Researcher: The target is the UPF0235 protein DCP37_16315 from Chloroflexota.

Target sequence: MAELQVRVTPRAKRNAIELDDDGRIRVRVTAVPERGKANAAVVALIAKTLGLSKRSIAVVRGHTSRDKLIAVDGMDRDEVLERLIG

Starting nanobody, numbered sequentially along the chain: QVQLQESGGGLVQAGGSLRLSCTTSGRTSIFLKKSWFRQAPGEEREFVGAITGFRGDTYYADSVKGRFTISRDNAKNTFYLQMNSLKTEDTAVYYCAASRIIIEDISSTEGAYWGQGTQVTVSS

Co-folded model of the target and the binder:
């Protein structure tokens, strides 16, 4: 199980995953930050990008913060990064 | 810093094939999406296709689907556009691009670094 630190931008113009200059993961979602909507959108986008079920992805810390800790079941951090980088 | 360079363009008869290469250098480990675009004279730049992720998922514009194939060789920091069954309407300057951003609209140019372009001319 991997734990990923991500920075989330809600109310974005587009859904996107990006790496910054330091290799940190940033996630943009169009969803509003209220009532768990942004968290659900983040989980969905990560799951889609990694080719995993949403059930494999959970927010485990930072539910109300832009800085979130995301658990990915079934792979480690290096494997997650490998799947993102082409 | 980051540089992209296309090669392999040229003149080819309709029905023929060409393979374009894009070699990347610099801080290439941050790229999540590698793409090809083209621009005919007097037209806007058009998405051709992209390759993303570890599994190498590929995406193509409808106008080239089934005729063009994108591949990569990460050991050489190079990705390719194999163009088969070329038509005169494929005549354009072809650009490679790479981005650290994956957007749900795969044709997006956001965050892209660009090559200088290579001319492909398809004669009848």
């Amino acid at each position: 199980m991997a734990e990923l630190q991500v920075r989330v931008t809600p109310r974005a113009k587009r859904n996107a995953i990006e790496l910054d200059d330091d290799g940190r993961i940033r996630v943009r979602v169009t969803a509003v930050p209220e009532r768990g909507k942004a968290n659900a959108a983040v989980v969905a986008l990560i799951a889609k990008t990694l080719g995993l079920s949403k059930r494999s992805i959970a927010v485990v810390r930072g539910h109300t913060s832009r800085d979130k800790l995301i658990a990915v079941d079934g792979m480690d951090r290096d494997e997650v990064l490998e799947r993102l980088i082409g | 810093q980051v540089q992209l360079q296309e090669s392999g363009g040229g003149l080819v008869q309709a029905g023929g094939s060409l393979r374009l290469s894009c070699t990347t250098s610099g801080r290439t480990s941050i790229f999540l999406k590698k793409s090809w675009f083209r621009q005919a004279p007097g037209e806007e730049r058009e998405f051709v296709g992209a390759i993303t992720g570890f599994r190498g998922d590929t995406y193509y514009a409808d106008s080239v689907k089934g005729r063009f194939t994108i591949s990569r060789d990460n050991a050489k920091n190079t990705f390719y556009l194999q163009m088969n069954s070329l038509k005169t309407e494929d005549t354009a300057v072809y650009y490679c691009a790479a981005s650290r951003i994956i957007i749900e609209d795969i044709s997006s140019t956001e965050g892209a670094y660009w090559g200088q372009g290579t001319q492909v001319t398809v004669s009848s």

Modeller: All structures and binding effects here are computed predictions, not measurements.

Researcher: Relative to the starting nanobody, is the G53R/R100P mutant a tighter or a looser binder?

Modeller: Looser, by prediction. G53 in CDR2 grazes target residues R83 to G86, while R100 in CDR3 hydrogen-bonds backbone to backbone with target L19. The mutant cannot be placed reliably. Arginine may crowd the space at 53, and proline, which lacks a backbone NH, may disturb the pairing at 100, but their effects cannot be separated.

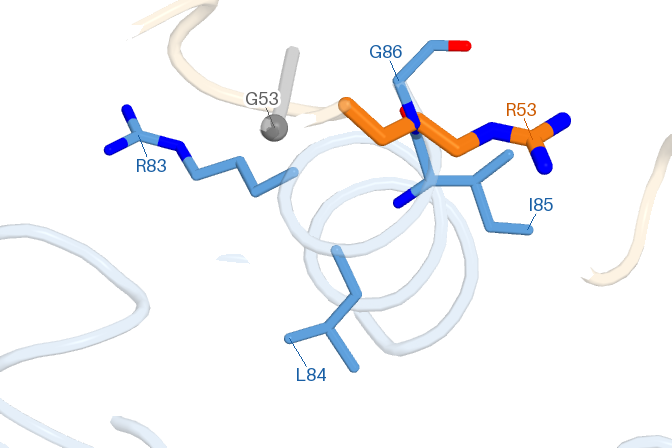
G53R laid onto the earlier design's pose near target R83, L84, I85 and G86, with the old side chain gray, the new one orange and target residues blue. Only one of the repeated predictions is pictured each time, with dashes for its possible hydrogen bonds; the text counts only contacts that most of the models share.

Researcher: Would K34G/I101R count as affinity-maturing?

Modeller: No, it is predicted to erode affinity. K34 in CDR1 only brushes target G86, and I101 in CDR3 rests against E18 on a target strand. The new contacts are uncertain. Glycine could loosen the nanobody's own structure, or arginine could fit less well than isoleucine against that strand.

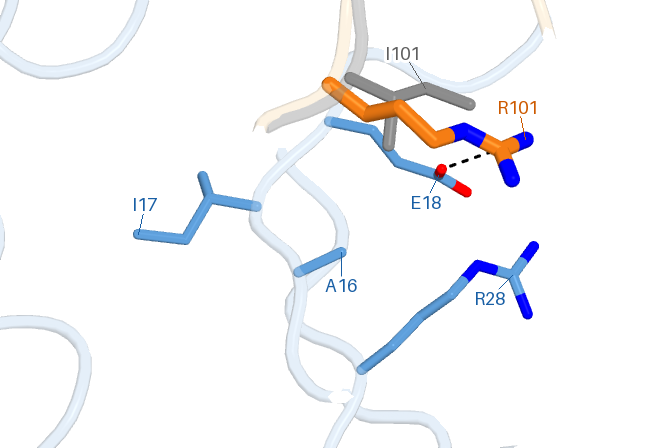
I101R beside target A16, I17, E18 and R28.

Researcher: Is the I30N mutant likely to gain or lose affinity?

Modeller: It is expected to lose affinity. I30 in CDR1 makes only glancing contact with target L19 and D20, and no dependable pose emerges for the mutant, so the contacts explain little. Possibly a polar amide is a poorer neighbour for the target's leucine than a hydrophobic side chain is.

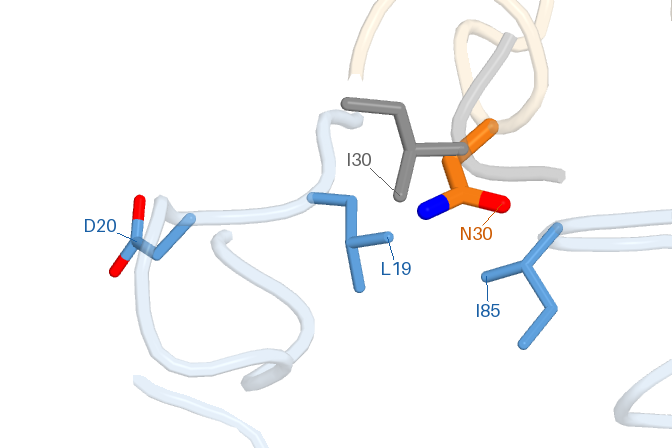
I30N near target L19, D20 and I85.

Researcher: Does R100M gain or lose affinity compared with the best design so far?

Modeller: Neither; predicted affinity is about the same, so the starting design stays. Besides its backbone pairing, R100 makes a further hydrogen bond to the backbone of target L19 and lies against that residue. Methionine's placement is unresolved, but the result suggests that the positive charge at this CDR3 position is dispensable.

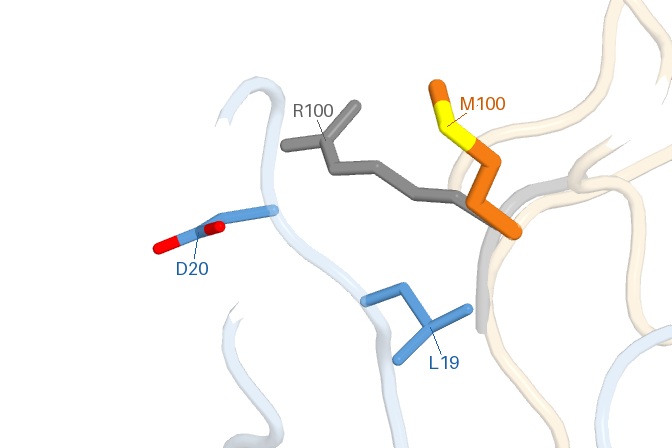
R100M next to target L19 and D20.

Researcher: Does R27Y compromise binding, match it or improve it?

Modeller: It compromises predicted binding. R27 in CDR1 donates a hydrogen bond to the backbone of D21, in an acidic target loop. Where the tyrosine would sit is unclear. A rigid, neutral ring probably struggles to replace a flexible, positively charged donor there.

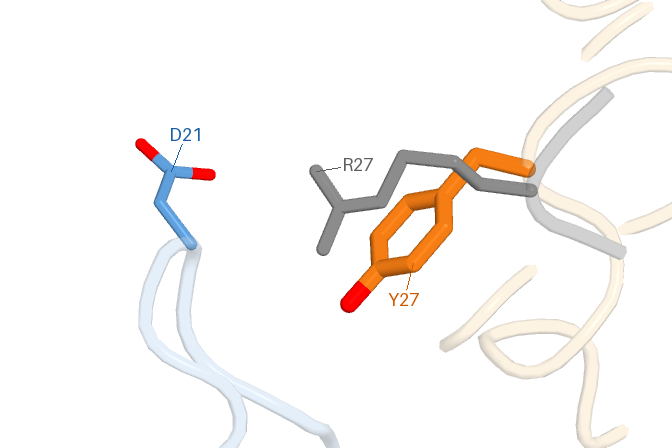
R27Y with target D21.

Researcher: True or false: F54P would impair recognition of the target.

Modeller: True, according to the prediction. F54 in CDR2 lies against target E82 and R83 and shares a backbone hydrogen bond with R83, near the end of a helix. The mutant has no trustworthy pose, but proline removes both the aromatic ring and the backbone NH, so packing and hydrogen bonding could each suffer.

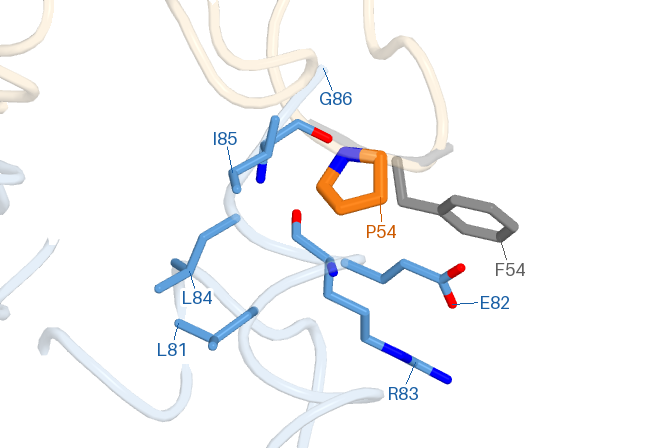
F54P laid onto the earlier design's pose, with target residues L81 through G86.

Researcher: Does the F54Y/S108K mutant bind more tightly or more loosely?

Modeller: More loosely, as modelled, and its contacts cannot be assigned. Tyrosine adds a hydroxyl to the ring that meets target E82 and R83. S108 in CDR3 just reaches target R14, so lysine there might bring like charges together. This pair alone does not show which change is responsible.

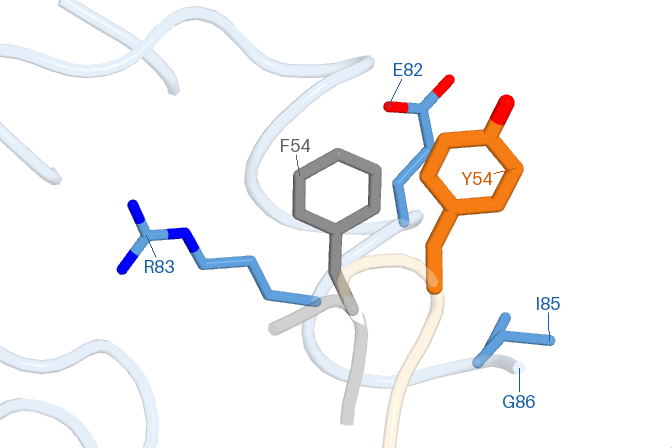
F54Y near target E82, R83, I85 and G86.

Researcher: Would R100N be considered an affinity-maturing change?

Modeller: Yes, it is predicted to mature affinity, and it becomes the best design so far. N100 keeps both the backbone pairing with target L19 and the additional hydrogen bond to that backbone, while arginine's packing disappears. No new contact explains the gain. A short amide may simply pay less than a long, flexible arginine to be held in place.

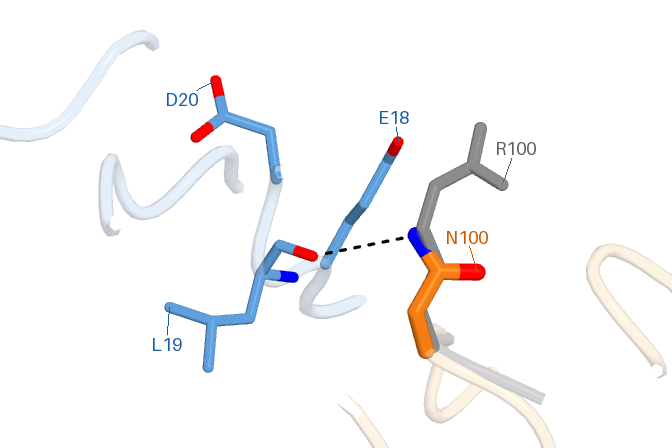
R100N alongside target E18, L19 and D20.

Researcher: With N100 carried forward, is I102L likely to gain or lose affinity?

Modeller: It is expected to gain a great deal, and the change is kept. Both isoleucine and leucine at this CDR3 position pair through the backbone with target I17. Elsewhere, nanobody L32 stops touching target I85, so the contacts do not account for the improvement. Moving the side-chain branch away from the backbone may let the loop settle more comfortably along the target strand.

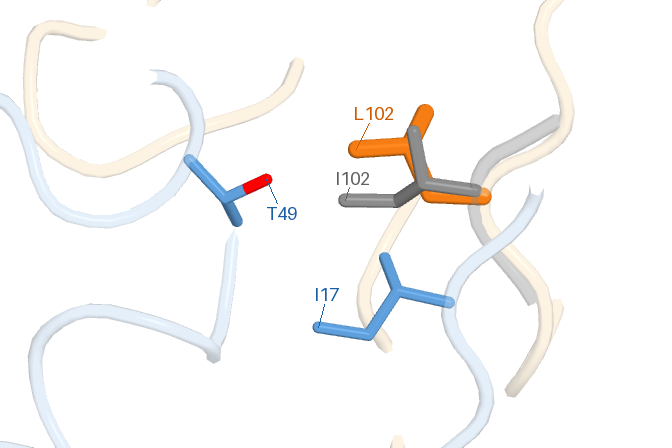
I102L with target I17 and T49.

Researcher: Compared with that R100N/I102L design, does I101L gain or lose affinity?

Modeller: It loses heavily in the prediction. I101 presses against target E18, whereas the leucine mutant yields no reliable arrangement. The swap that helped one position along hurts here. Since the two side chains are similar in size and hydrophobicity, I infer that shape matters, perhaps because beta-branching favors an extended backbone.

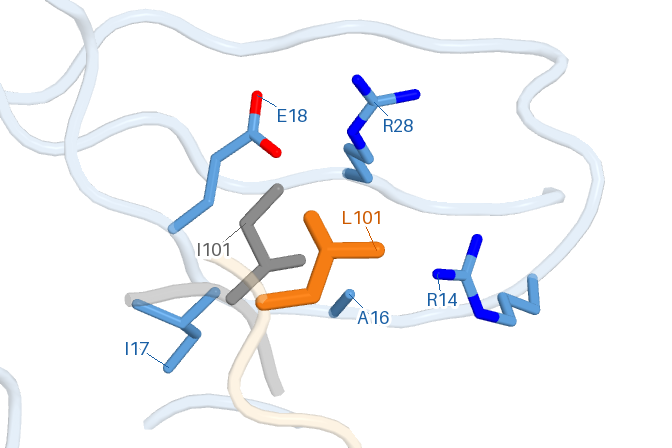
I101L among target R14, A16, I17, E18 and R28.

Researcher: Does I101R on its own compromise binding or help it?

Modeller: It severely compromises computed binding. Arginine might seem a natural partner for target E18, but there is no credible pose to support a salt bridge in place of isoleucine's packing. As with leucine, losing the compact, beta-branched shape may be the cost. This change could also have contributed to the K34G/I101R result, though the background differed.

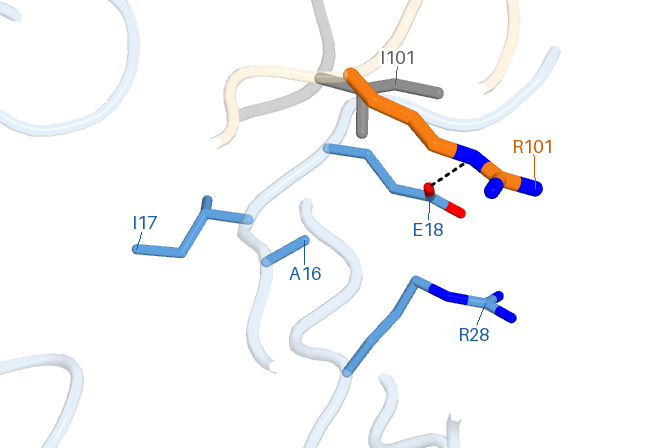
I101R near target A16, I17, E18 and R28.

Researcher: True or false: I103S/E104D would impair recognition.

Modeller: False; recognition is predicted to improve, and both CDR3 changes join the best design so far. I103 lay against target R14 and A16, and the smaller S103 retains only A16. D104 preserves the backbone pairing and packing that E104 had with target N15, and adds a hydrogen bond to it. The shorter acid may be better placed for this polar loop, but neither change can be credited alone.

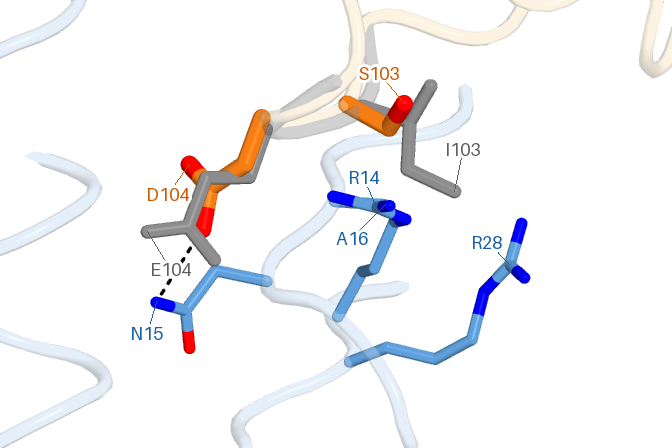
I103S/E104D with target R14, N15, A16 and R28.

Researcher: Against that updated design, is R27M/N100W a tighter or a looser binder?

Modeller: Far looser, by prediction. R27 touches target D21 and hydrogen-bonds to its backbone, while N100 bonds to the backbone of target L19. The mutant's geometry is uncertain. Methionine's side chain cannot donate a hydrogen bond, and tryptophan may be too bulky beside the strand; either or both could be responsible.

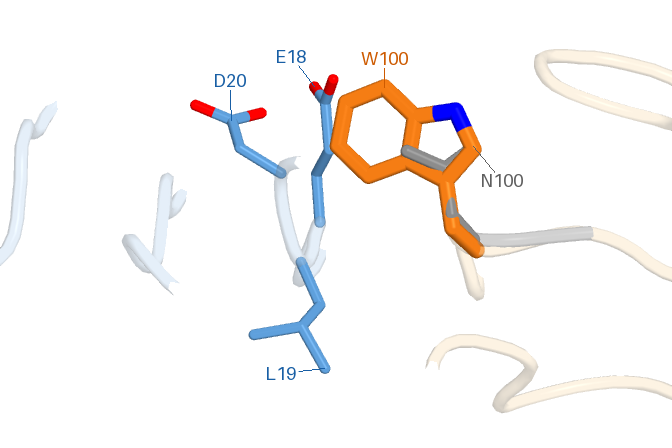
N100W laid onto the earlier design's pose beside target E18, L19 and D20.

Researcher: Would D104I mature affinity?

Modeller: No, it sharply erodes predicted affinity. I104 still pairs with the backbone of target N15, but aspartate's extra hydrogen bond and packing are gone. Its neighbours also lose contacts: S103 with target A16, and D105 with target R14. That suggests the polar side chain helps seat this whole stretch of CDR3.

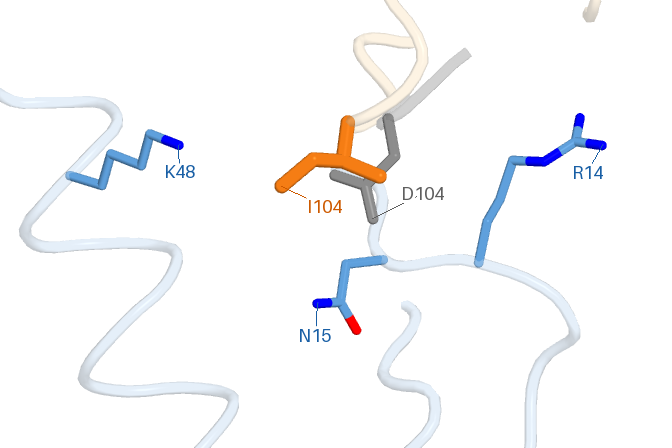
D104I near target R14, N15 and K48.

Researcher: Is L32A likely to gain or lose affinity?

Modeller: It is expected to lose a great deal. L32 in CDR1 nestles against target I17 and L19 on the strand and L84 on the helix. Alanine's contacts cannot be modelled with confidence, but its methyl group is probably too small to cover that hydrophobic patch.

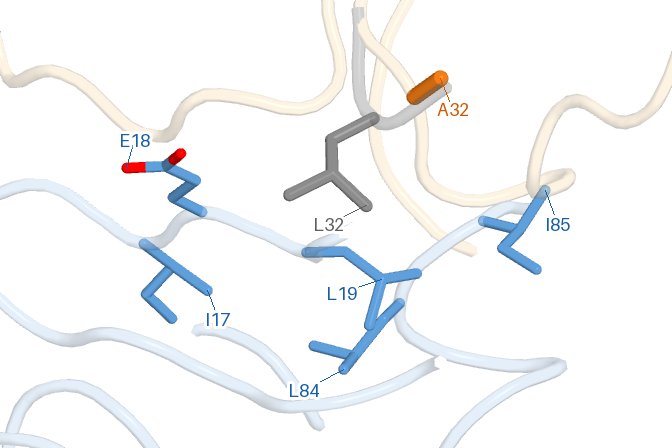
L32A laid onto the earlier design's pose, with target I17, E18, L19, L84 and I85.

Researcher: Does F54Y alone gain or lose affinity against the best design so far?

Modeller: Neither; predicted affinity is roughly conserved, and F54 stays. In this design, F54 contacts target L50, G51 and R83. Tyrosine keeps L50, R83 and the backbone hydrogen bond to R83, losing only G51, so the hydroxyl appears tolerated. That points toward S108K as the liability in the earlier pair, although the surrounding design has since changed.

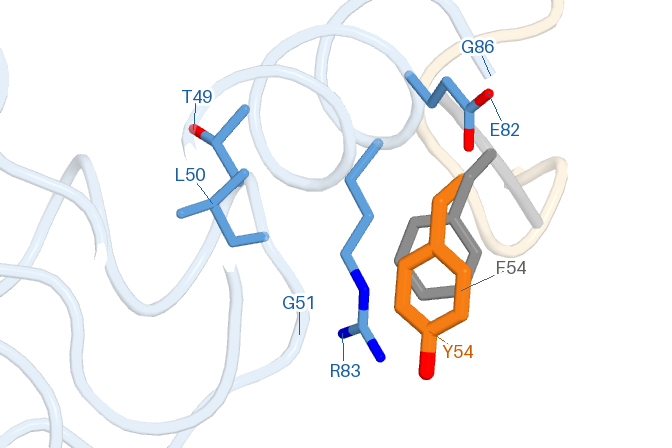
F54Y among target T49, L50, G51, E82, R83 and G86.

Researcher: Which design is best overall?

Modeller: The R100N/I102L/I103S/E104D mutant. It is predicted to bind far better than the start, and its interface is modelled with confidence.

Final sequence: QVQLQESGGGLVQAGGSLRLSCTTSGRTSIFLKKSWFRQAPGEEREFVGAITGFRGDTYYADSVKGRFTISRDNAKNTFYLQMNSLKTEDTAVYYCAASNILSDDISSTEGAYWGQGTQVTVSS

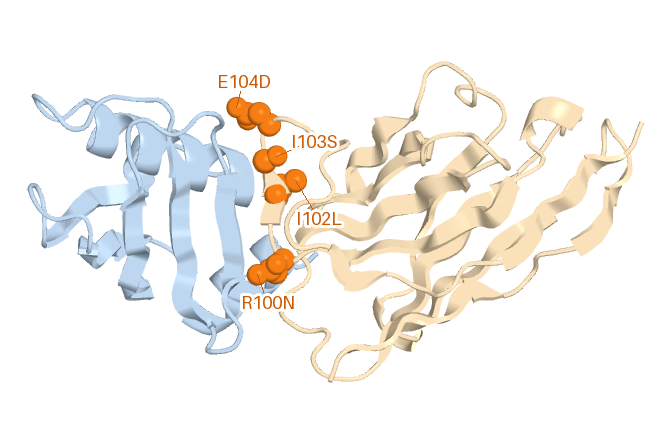
The whole final complex, with the target pale blue, the nanobody pale orange and the side chains that differ from the start as orange spheres.

Researcher: What does this target want from a binder?

Modeller: The predictions favor a CDR3 that runs along the target's strand and adjoining loop, with nanobody positions 100, 102 and 104 pairing backbone to backbone with target L19, I17 and N15. The preferred side chains are a short amide at 100, isoleucine at 101, leucine at 102, and serine with aspartate at 103 and 104. Nanobody D105 rests against target R14, and E110 forms a salt bridge with target R28, though neither was varied.

Outside CDR3, they favor arginine at 27 for the backbone of target D21, hydrophobic side chains at 30 and 32 for the patch around target L19, and an aromatic ring at 54 against target L50 and R83. Framework residues R72 and N74, also unvaried, meet target G86.

They argue against shrinking nanobody L32, making 30 polar, giving up R27, and placing proline at 54 or isoleucine at 104. Proline or tryptophan at 100 and lysine at 108 are suspect, though seen only alongside other changes. Nor do they treat leucine and isoleucine as interchangeable: the same swap is strongly favored at 102 and strongly disfavored at 101, where arginine also fares badly.